Client: My target is the N-terminal domain-containing protein of the phosphoserine phosphatase RsbU type, from Actinomycetes: MTGLDDLTRDYRAAFLRYLPRREEAPLHHGYEIGRTAFIDGLSMLELARVHHEVFLEVLRDVSSEDLPKVATAASEFFLEVLATYDMAQRGFHERA

My starting binder is an antibody Fv: VH: QVQLQQSGPRLVRPSQTLSLTCAISGDSVSSTSARWSWIRQSPSRGLEWLGRTSYRSEWDNDYAVSVKSRITVNPDTSRNQFTLQLNSVTPEDTALYYCAREGIDSEYGDTYIDYWGQGTLVTVSS VL: QSALTQPASVSGSPGQSITISCTGTSSNSLLMAFVSWYQQHPDKAPKVLLYEVSKRPSGVSSRFSGSKSGNTASLTISGLQAEDQADYHCSSLAGVYGEVFGGGTKLTVL

Computed backbone of the complex, before any changes:
Amino acid sequence: MTGLDDLTRDYRAAFLRYLPRREEAPLHHGYEIGRTAFIDGLSMLELARVHHEVFLEVLRDVSSEDLPKVATAASEFFLEVLATYDMAQRGFHERA
Amino acid sequence: QVQLQQSGPRLVRPSQTLSLTCAISGDSVSSTSARWSWIRQSPSRGLEWLGRTSYRSEWDNDYAVSVKSRITVNPDTSRNQFTLQLNSVTPEDTALYYCAREGIDSEYGDTYIDYWGQGTLVTVSS
Amino acid sequence: QSALTQPASVSGSPGQSITISCTGTSSNSLLMAFVSWYQQHPDKAPKVLLYEVSKRPSGVSSRFSGSKSGNTASLTISGLQAEDQADYHCSSLAGVYGEVFGGGTKLTVL
């Protein structure tokens, strides 16, 4: 559980840095989190649970006025996190 | 070295608009590595962040909920400064006003206030 | 009434370590990962000591350290010195786009 707790902490930090300004540096950090999780053998579903947990925590602080912008940024970040899993899926199918 | 120099009146009457200016040297108000904020301080409420202006691909403003209906923060790129306008002031707006720079770390996107103006004590009284 | 709660005052003797707490509400517990600490001497503007809980800007003494447990961030000053006598403010994100400060803590060096 220590590794999953570290992942959740790192995910939360990069996610919260990305949301307000949609900066490239935190977005790239999201990519690196996903790549490391993939290399370490974390299932995509466990990674998705981390995203869901963090996103629900953030939503408690979001006004209805800001909700569409926050949701859009959250989707962008999560897609970046999943990039390595997507590439691996595509590579597997191409070899088959 | 960044320096922030404030100017503006020290006495404002109730119901009027408080206007302050912060002149920037050593950086640009349009820098994409910084954000520009106004913060005030009173003995009873401590430090209060009021709002900011910042530039990325366009100008963006964020304001504290408590003053959102009355505040405007405007950049002035030709003079390299930014202003605070606070409408309809009351004695509760009496405070020491600071302008501030929020530096943005390019590696991680971290931000914190790295430079403060000298402060302007503004009294709202008839 | 701040969303961040600090003790009004703390005191210590030279050479001791002291800790100042900053506690968020349940509604901003997530944002406590972005706590910054500022030192303010009388009649001066605040100066940053720490950001993101425990990161020190260049030029800030390693005697200042930070940590977080749950919804409470802490500033620890080790090897207390007379010049550490000042007001200390924590800050955090408020919502996604705003900022909030704690009420401040007056540190007295005995």
């Amino acid at each position: 559980m220590t590794g999953l707790d570290d992942l959740t902490r790192d995910y939360r930090a990069a996610f919260l840095r990305y949301l307000p300004r949609r900066e490239e540096a935190p977005l790239h950090h999201g990519y690196e989190i996903g790549r490391t999780a993939f290399i370490d053998g974390l299932s995509m579903l466990e990674l998705a649970r981390v995203h869901h947990e963090v996103f629900l925590e953030v939503l408690r602080d979001v006004s209805s006025e800001d909700l569409p912008k926050v949701a859009t940024a959250a989707s962008e970040f999560f897609l970046e996190v999943l990039a390595t899993y997507d590439m691996a899926q595509r590579g597997f199918h191409e070899r088959a | 070295q960044v320096q922030l120099q404030q100017s503006g009146p020290r006495l404002v009457r109730p119901s009027q608009t408080l206007s302050l200016t912060c002149a920037i040297s050593g950086d640009s108000v349009s820098s994409t590595s910084a954000r520009w904020s106004w913060i005030r301080q009173s003995p009873s409420r401590g430090l209060e962040w009021l709002g900011r202006t910042s530039y990325r691909s366009e100008w963006d403003n964020d304001y504290a909920v408590s003053v959102k209906s009355r505040i405007t923060v405007n950049p002035d790129t030709s003079r390299n400064q930014f202003t605070l306008q606070l409408n309809s002031v009351t004695p509760e707006d009496t405070a020491l006003y600071y302008c501030a720079r929020e530096g943005i770390d390019s590696e991680y996107g971290d931000t914190y206030i790295d430079y403060w103006g000298q402060g302007t004590l503004v009294t709202v009284s008839s | 009434q701040s969303a961040l709660t600090q003790p009004a005052s703390v005191s210590g003797s030279p050479g001791q370590s002291i800790t100042i707490s900053c506690t968020g509400t349940s509604s901003n517990s997530l944002l406590m990962a972005f706590v910054s600490w500022y030192q303010q001497h009388p009649d001066k503007a605040p100066k940053v000591l720490l950001y993101e809980v425990s990161k020190r800007p260049s030029g800030v003494s390693s005697r200042f350290s930070g940590s977080k447990s749950g919804n409470t961030a802490s500033l620890t000053i080790s090897g207390l010195q007379a010049e550490d006598q000042a007001d200390y403010h924590c800050s955090s994100l408020a919502g996604v786009y705003g900022e909030v400060f704690g009420g401040g803590t007056k540190l007295t060096v005995l």

Where do they meet?

Consultant: The site covers the target's helix and loop from R12 to P26, plus a stretch from E57 to V70. It offers nonpolar surface at L16, L19, P20 and V70, alongside charged residues such as R17, R21 and E23. All structures and binding outcomes here are computed predictions, not assay measurements. Antibody residues carry HC or LC, for heavy or light chain, and are numbered sequentially along each chain; unprefixed residues are the target's.

Client: The first design combines HC Y55F, HC E107K and LC S27R. Beforehand, HC Y55 has no stable contact, HC E107 grazes A25 and LC S27 grazes D61. True or false: predicted binding weakens.

Consultant: True, so the start remains the running best. No reliable bound arrangement emerges, and the loss can't be assigned to any one mutation.

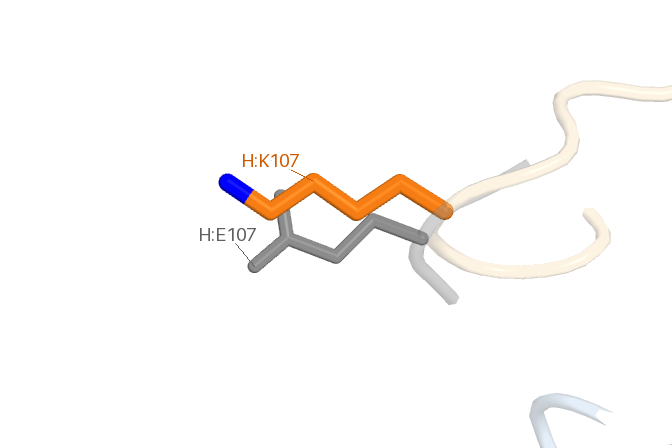
HC E107K, with the old side chain gray and the new one orange; target residues, blue in close-ups, are too distant to appear here. In every panel, a dashed line is a polar contact in that particular model; the description keeps to bonds found in a majority of the models.

Client: LC L93, in CDR-L3, makes no lasting contact with the target. What's the binding verdict on LC L93R?

Consultant: Favorable: much stronger predicted binding, making this the running best. The arginine hydrogen-bonds to the backbone of L16 and rests against P20. Its length and polar tip probably let it reach a backbone oxygen, to which leucine cannot bond.

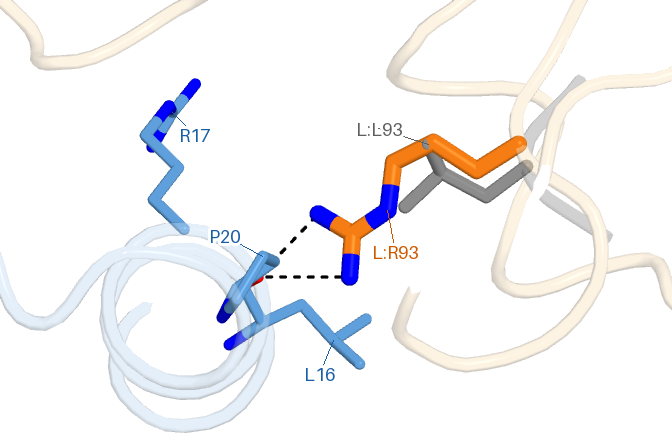
LC L93R with target residues L16, R17 and P20.

Client: HC R56 forms a salt bridge with E23 and hydrogen-bonds to the backbone of R21 and R22. LC F34 lies against L16 and R17, and LC Y97 against P20, D66, K69 and V70. What's the binding outcome of HC R56E, LC F34I and LC Y97G together?

Consultant: A large predicted reduction, with no dependable placement on the target, so none is kept. Reversing a charge and removing two aromatic rings could each hurt, but this design doesn't separate them.

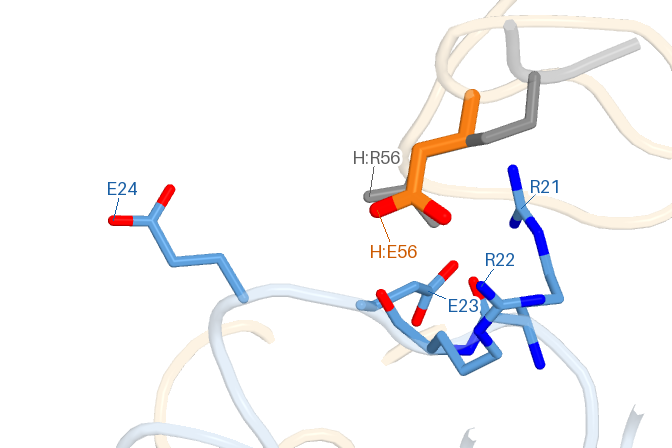
HC R56E with target residues R21, R22, E23 and E24.

Client: LC L30, in CDR-L1, touches R12. Is LC L30I enhancing, neutral or detrimental for affinity?

Consultant: Neutral in the prediction, and the running best stands. The isoleucine touches R12, L16 and E57, while LC L31 and LC R93 settle against L16. The added contacts bring no clear benefit, perhaps because the two side chains are so alike in size and greasiness.

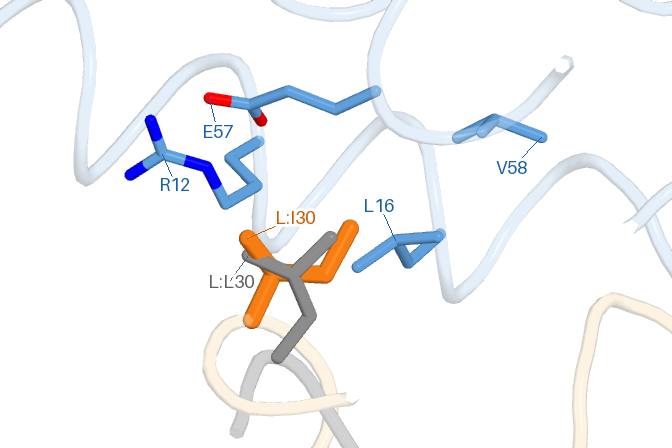
LC L30I with target residues R12, L16, E57 and V58.

Client: LC R93 holds the backbone of L16 and leans on P20. True or false: LC R93T makes a weaker binder.

Consultant: True, it is predicted to be weaker, so arginine stays. Threonine keeps no consistent contact. It can donate a hydrogen bond but is probably too short, which, taken with leucine, suggests this position needs both reach and a donor.

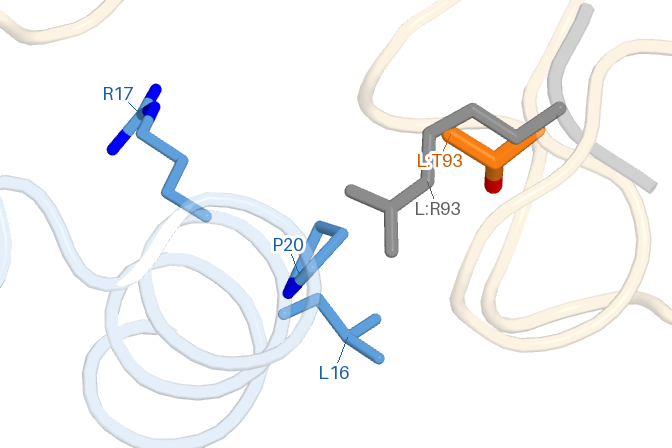
LC R93T with target residues L16, R17 and P20.

Client: HC R56 engages R21, R22 and E23, HC D60 just brushes K69, and HC I104 sits against R21. What's the verdict on combining HC R56W, HC D60S and HC I104Y?

Consultant: Unfavorable: far weaker predicted binding, and all three are dropped. The complex is too uncertain to read contacts from. Two bulky rings might crowd the loop around R21, and the lost charges may matter, but no single cause is isolated.

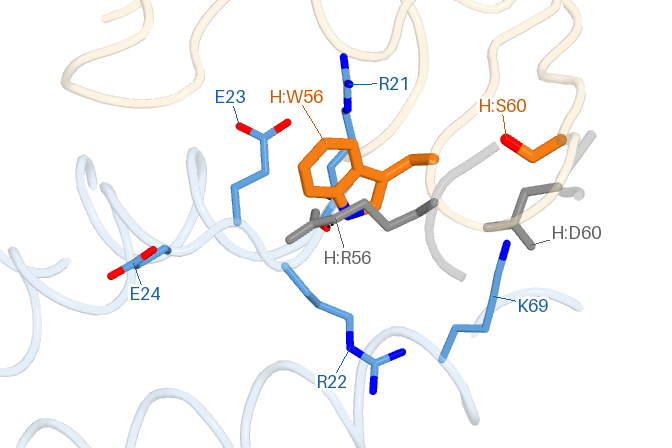
HC R56W and HC D60S with target residues R21 to E24 and K69.

Client: What's the outcome of HC R56E alone, replacing the CDR-H2 arginine that pairs with E23 and bonds to the neighboring backbone?

Consultant: A large reduction in computed binding, so it isn't carried forward. The glutamate puts a negative charge beside E23, probably turning attraction into repulsion. This mutation could account for the earlier triple design that contains it, though that doesn't clear the other two.

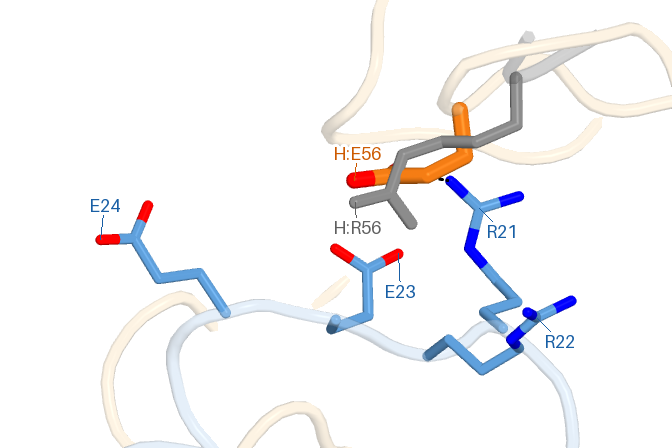
HC R56E with target residues R21 to E24.

Client: LC F34, in CDR-L1, covers L16 and R17. How would you classify LC F34Y: enhancing, neutral or detrimental?

Consultant: Strongly detrimental to predicted affinity, so phenylalanine stays. No trustworthy complex is available to show why. Tyrosine adds only a hydroxyl, so my inference is that the ring sits snugly, with no room or partner for a polar group.

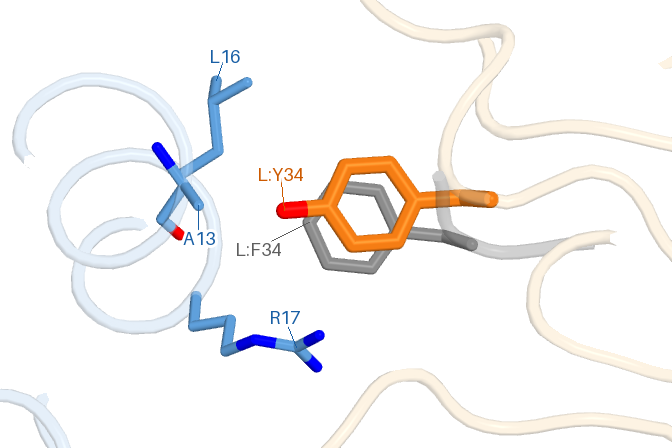
LC F34Y with target residues A13, L16 and R17.

Client: HC A34, in CDR-H1, has no regular partner on the target. True or false: HC A34D weakens binding.

Consultant: False; predicted binding barely shifts, and alanine is retained. Aspartate finds no partner either, although LC L30 picks up a contact with E57. The position seems too far from the target for the charge to matter.

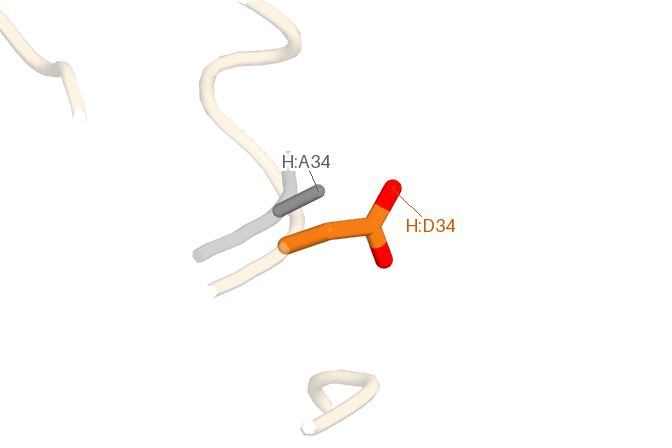
HC A34D, with no target residue near enough to draw.

Client: LC L31, in CDR-L1, also lacks a persistent contact. What's the binding verdict on LC L31Y?

Consultant: Favorable: modelled binding is stronger, and it joins LC L93R in the running best. The tyrosine lightly touches L16 and V58. Elsewhere, LC L30 gains E57, and HC R56 rests on R22 but loses its bond to the backbone of R21. The larger ring may fill out the edge of the nonpolar patch, though such light contacts don't fully explain the gain.

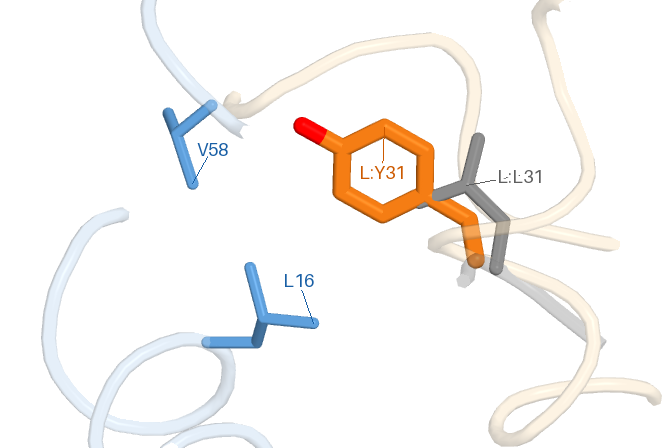
LC L31Y with target residues L16 and V58.

Client: HC I104, in CDR-H3, now lies against R21 and E23. What's the outcome of HC I104M?

Consultant: No meaningful shift in predicted binding, so isoleucine stays. Methionine keeps E23 but gives up R21, and HC R56 no longer rests on R22. Another nonpolar side chain of similar size apparently serves about as well.

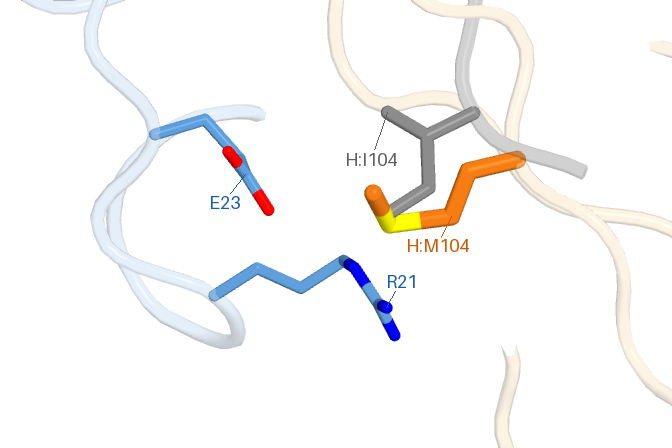
HC I104M with target residues R21 and E23.

Client: HC R35, in CDR-H1, presses against the like-charged R21. HC R56 bonds to E23 and the backbone of R22, and LC L30 contacts R12, L16, E57 and V58. Classify HC R35T, HC R56K and LC L30I together: enhancing, neutral or detrimental?

Consultant: Enhancing, by prediction, and all three enter the running best. Threonine still touches R21, without the charge conflict. Lysine only skims R21, R22 and E23, and isoleucine keeps leucine's four partners. Relief of repulsion at R21 is a plausible reason, but no design isolates it. The salt bridge to E23 appears dispensable in this combination.

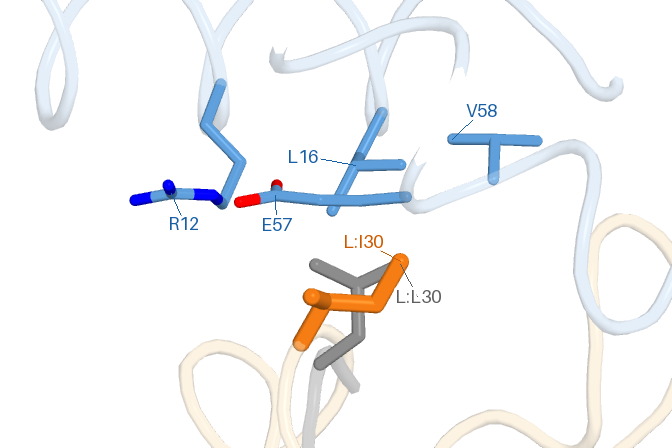
LC L30I with target residues R12, L16, E57 and V58.

Client: HC S57 has no settled contact, HC S106 grazes A25, and HC D110 forms a salt bridge with R17. True or false: HC S57N, HC S106K and HC D110E together weaken binding.

Consultant: False; computed binding hardly moves, and the running best is unchanged. Asparagine stays unengaged, lysine still grazes A25, and glutamate only brushes R17. That salt bridge may contribute little, unless the other mutations offset its loss.

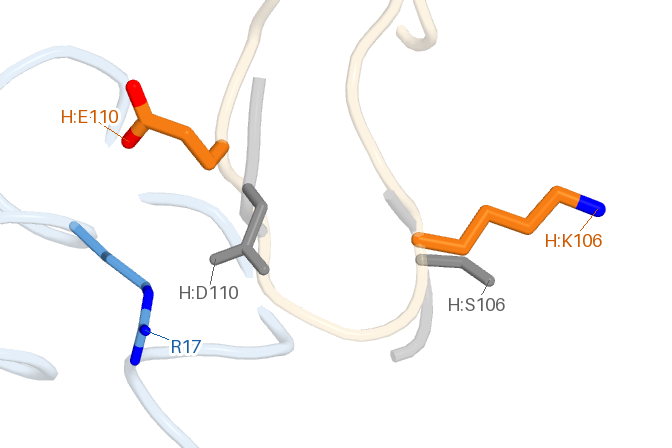
HC D110E and HC S106K with target residue R17.

Client: HC G109, in CDR-H3, makes glancing contact with A25 and P26. What's the verdict on HC G109V?

Consultant: Indifferent: no real change is predicted, and glycine stays. Valine holds no contact of its own, HC K56 gains a hydrogen bond to the backbone of R21, and HC I104 loses E23. These small shifts may cancel out.

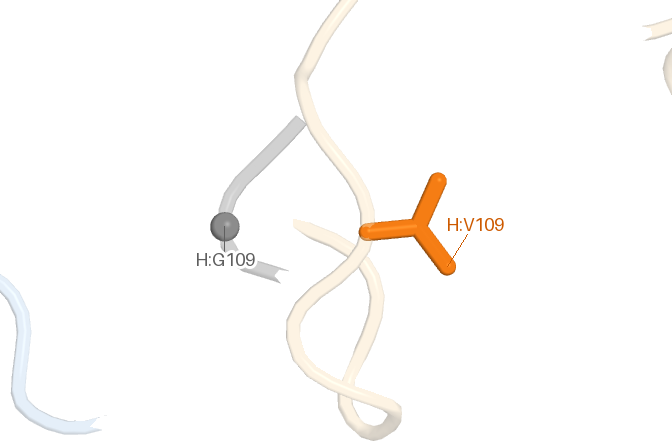
HC G109V, with the old binder laid onto the new pose and no target residue close enough to draw.

Client: LC E52, in CDR-L2, also forms a salt bridge with R17. What's the binding outcome of LC E52Q?

Consultant: No meaningful predicted shift, so it isn't adopted. Glutamine scarcely reaches R17, but HC Y108 now lies against that arginine, and HC K56 bonds to the backbone of R21. Those contacts may compensate, and HC D110 remains available to balance the charge.

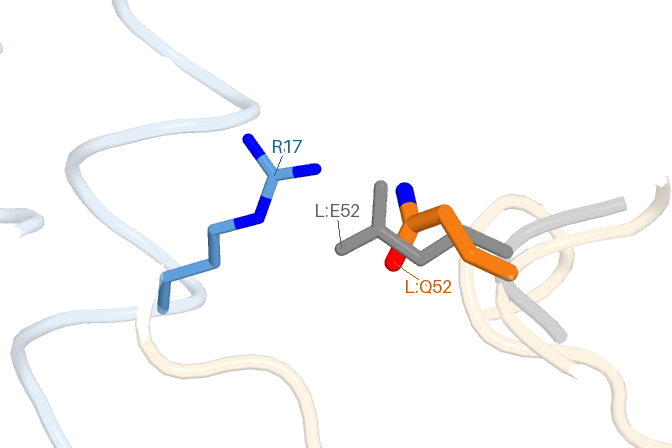
LC E52Q with target residue R17.

Client: LC V96, in CDR-L3, nestles among L19, P20 and V70. Is LC V96F enhancing, neutral or detrimental?

Consultant: Detrimental, with a large drop in expected affinity, so valine stays. Phenylalanine keeps those partners and adds K69, but neighboring LC Y97 loses its packing against P20, K69 and V70, gaining only a hydrogen bond to D66. The bigger ring probably pushes the tyrosine out of place.

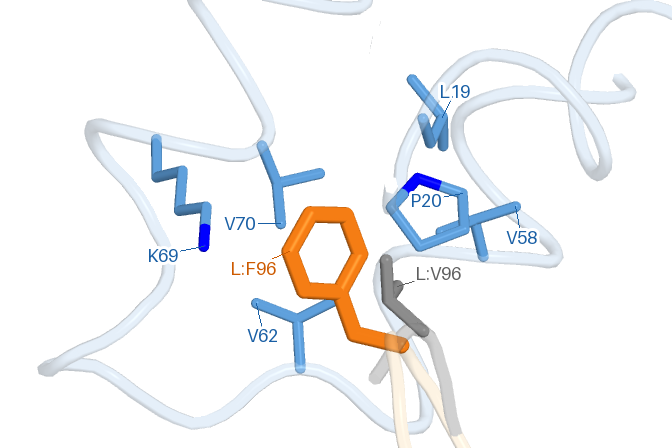
LC V96F with target residues L19, P20, V58, V62, K69 and V70.

Client: Which design comes out best overall?

Consultant: The one carrying HC R35T, HC R56K, LC L30I, LC L31Y and LC L93R. It is predicted to bind far better than the start, with a confidently modelled interface: VH: QVQLQQSGPRLVRPSQTLSLTCAISGDSVSSTSATWSWIRQSPSRGLEWLGRTSYKSEWDNDYAVSVKSRITVNPDTSRNQFTLQLNSVTPEDTALYYCAREGIDSEYGDTYIDYWGQGTLVTVSS VL: QSALTQPASVSGSPGQSITISCTGTSSNSIYMAFVSWYQQHPDKAPKVLLYEVSKRPSGVSSRFSGSKSGNTASLTISGLQAEDQADYHCSSRAGVYGEVFGGGTKLTVL

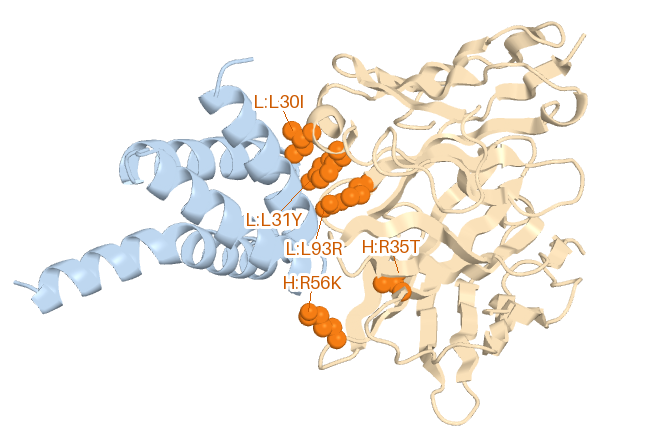
The whole final complex, with the target pale blue, the binder pale orange and side chains that differ from the start as orange spheres.

Client: So what does this target want from a binder?

Consultant: The predictions favor a light chain fitted closely over L16, L19, P20 and V70. That means a long hydrogen-bond donor, arginine, at LC 93, tyrosine at LC 31, phenylalanine at LC 34, and a compact valine at LC 96 that leaves room for LC Y97. Leucine or isoleucine suits LC 30.

Facing R21 to E23, they favor arginine or lysine at HC 56 and a medium-sized nonpolar residue at HC 104. An uncharged HC 35 may help, though the evidence comes only from a combination. HC D110 and LC E52 pair with R17, but either bridge seems expendable while the other acid remains. HC D60 pairs with K69 and framework HC K68 with E65, and HC S54 hydrogen-bonds to R21; none of these is tested alone.

The predictions argue against a negative charge beside E23, a hydroxyl on the ring at LC 34, a short side chain at LC 93 and a bulky ring at LC 96.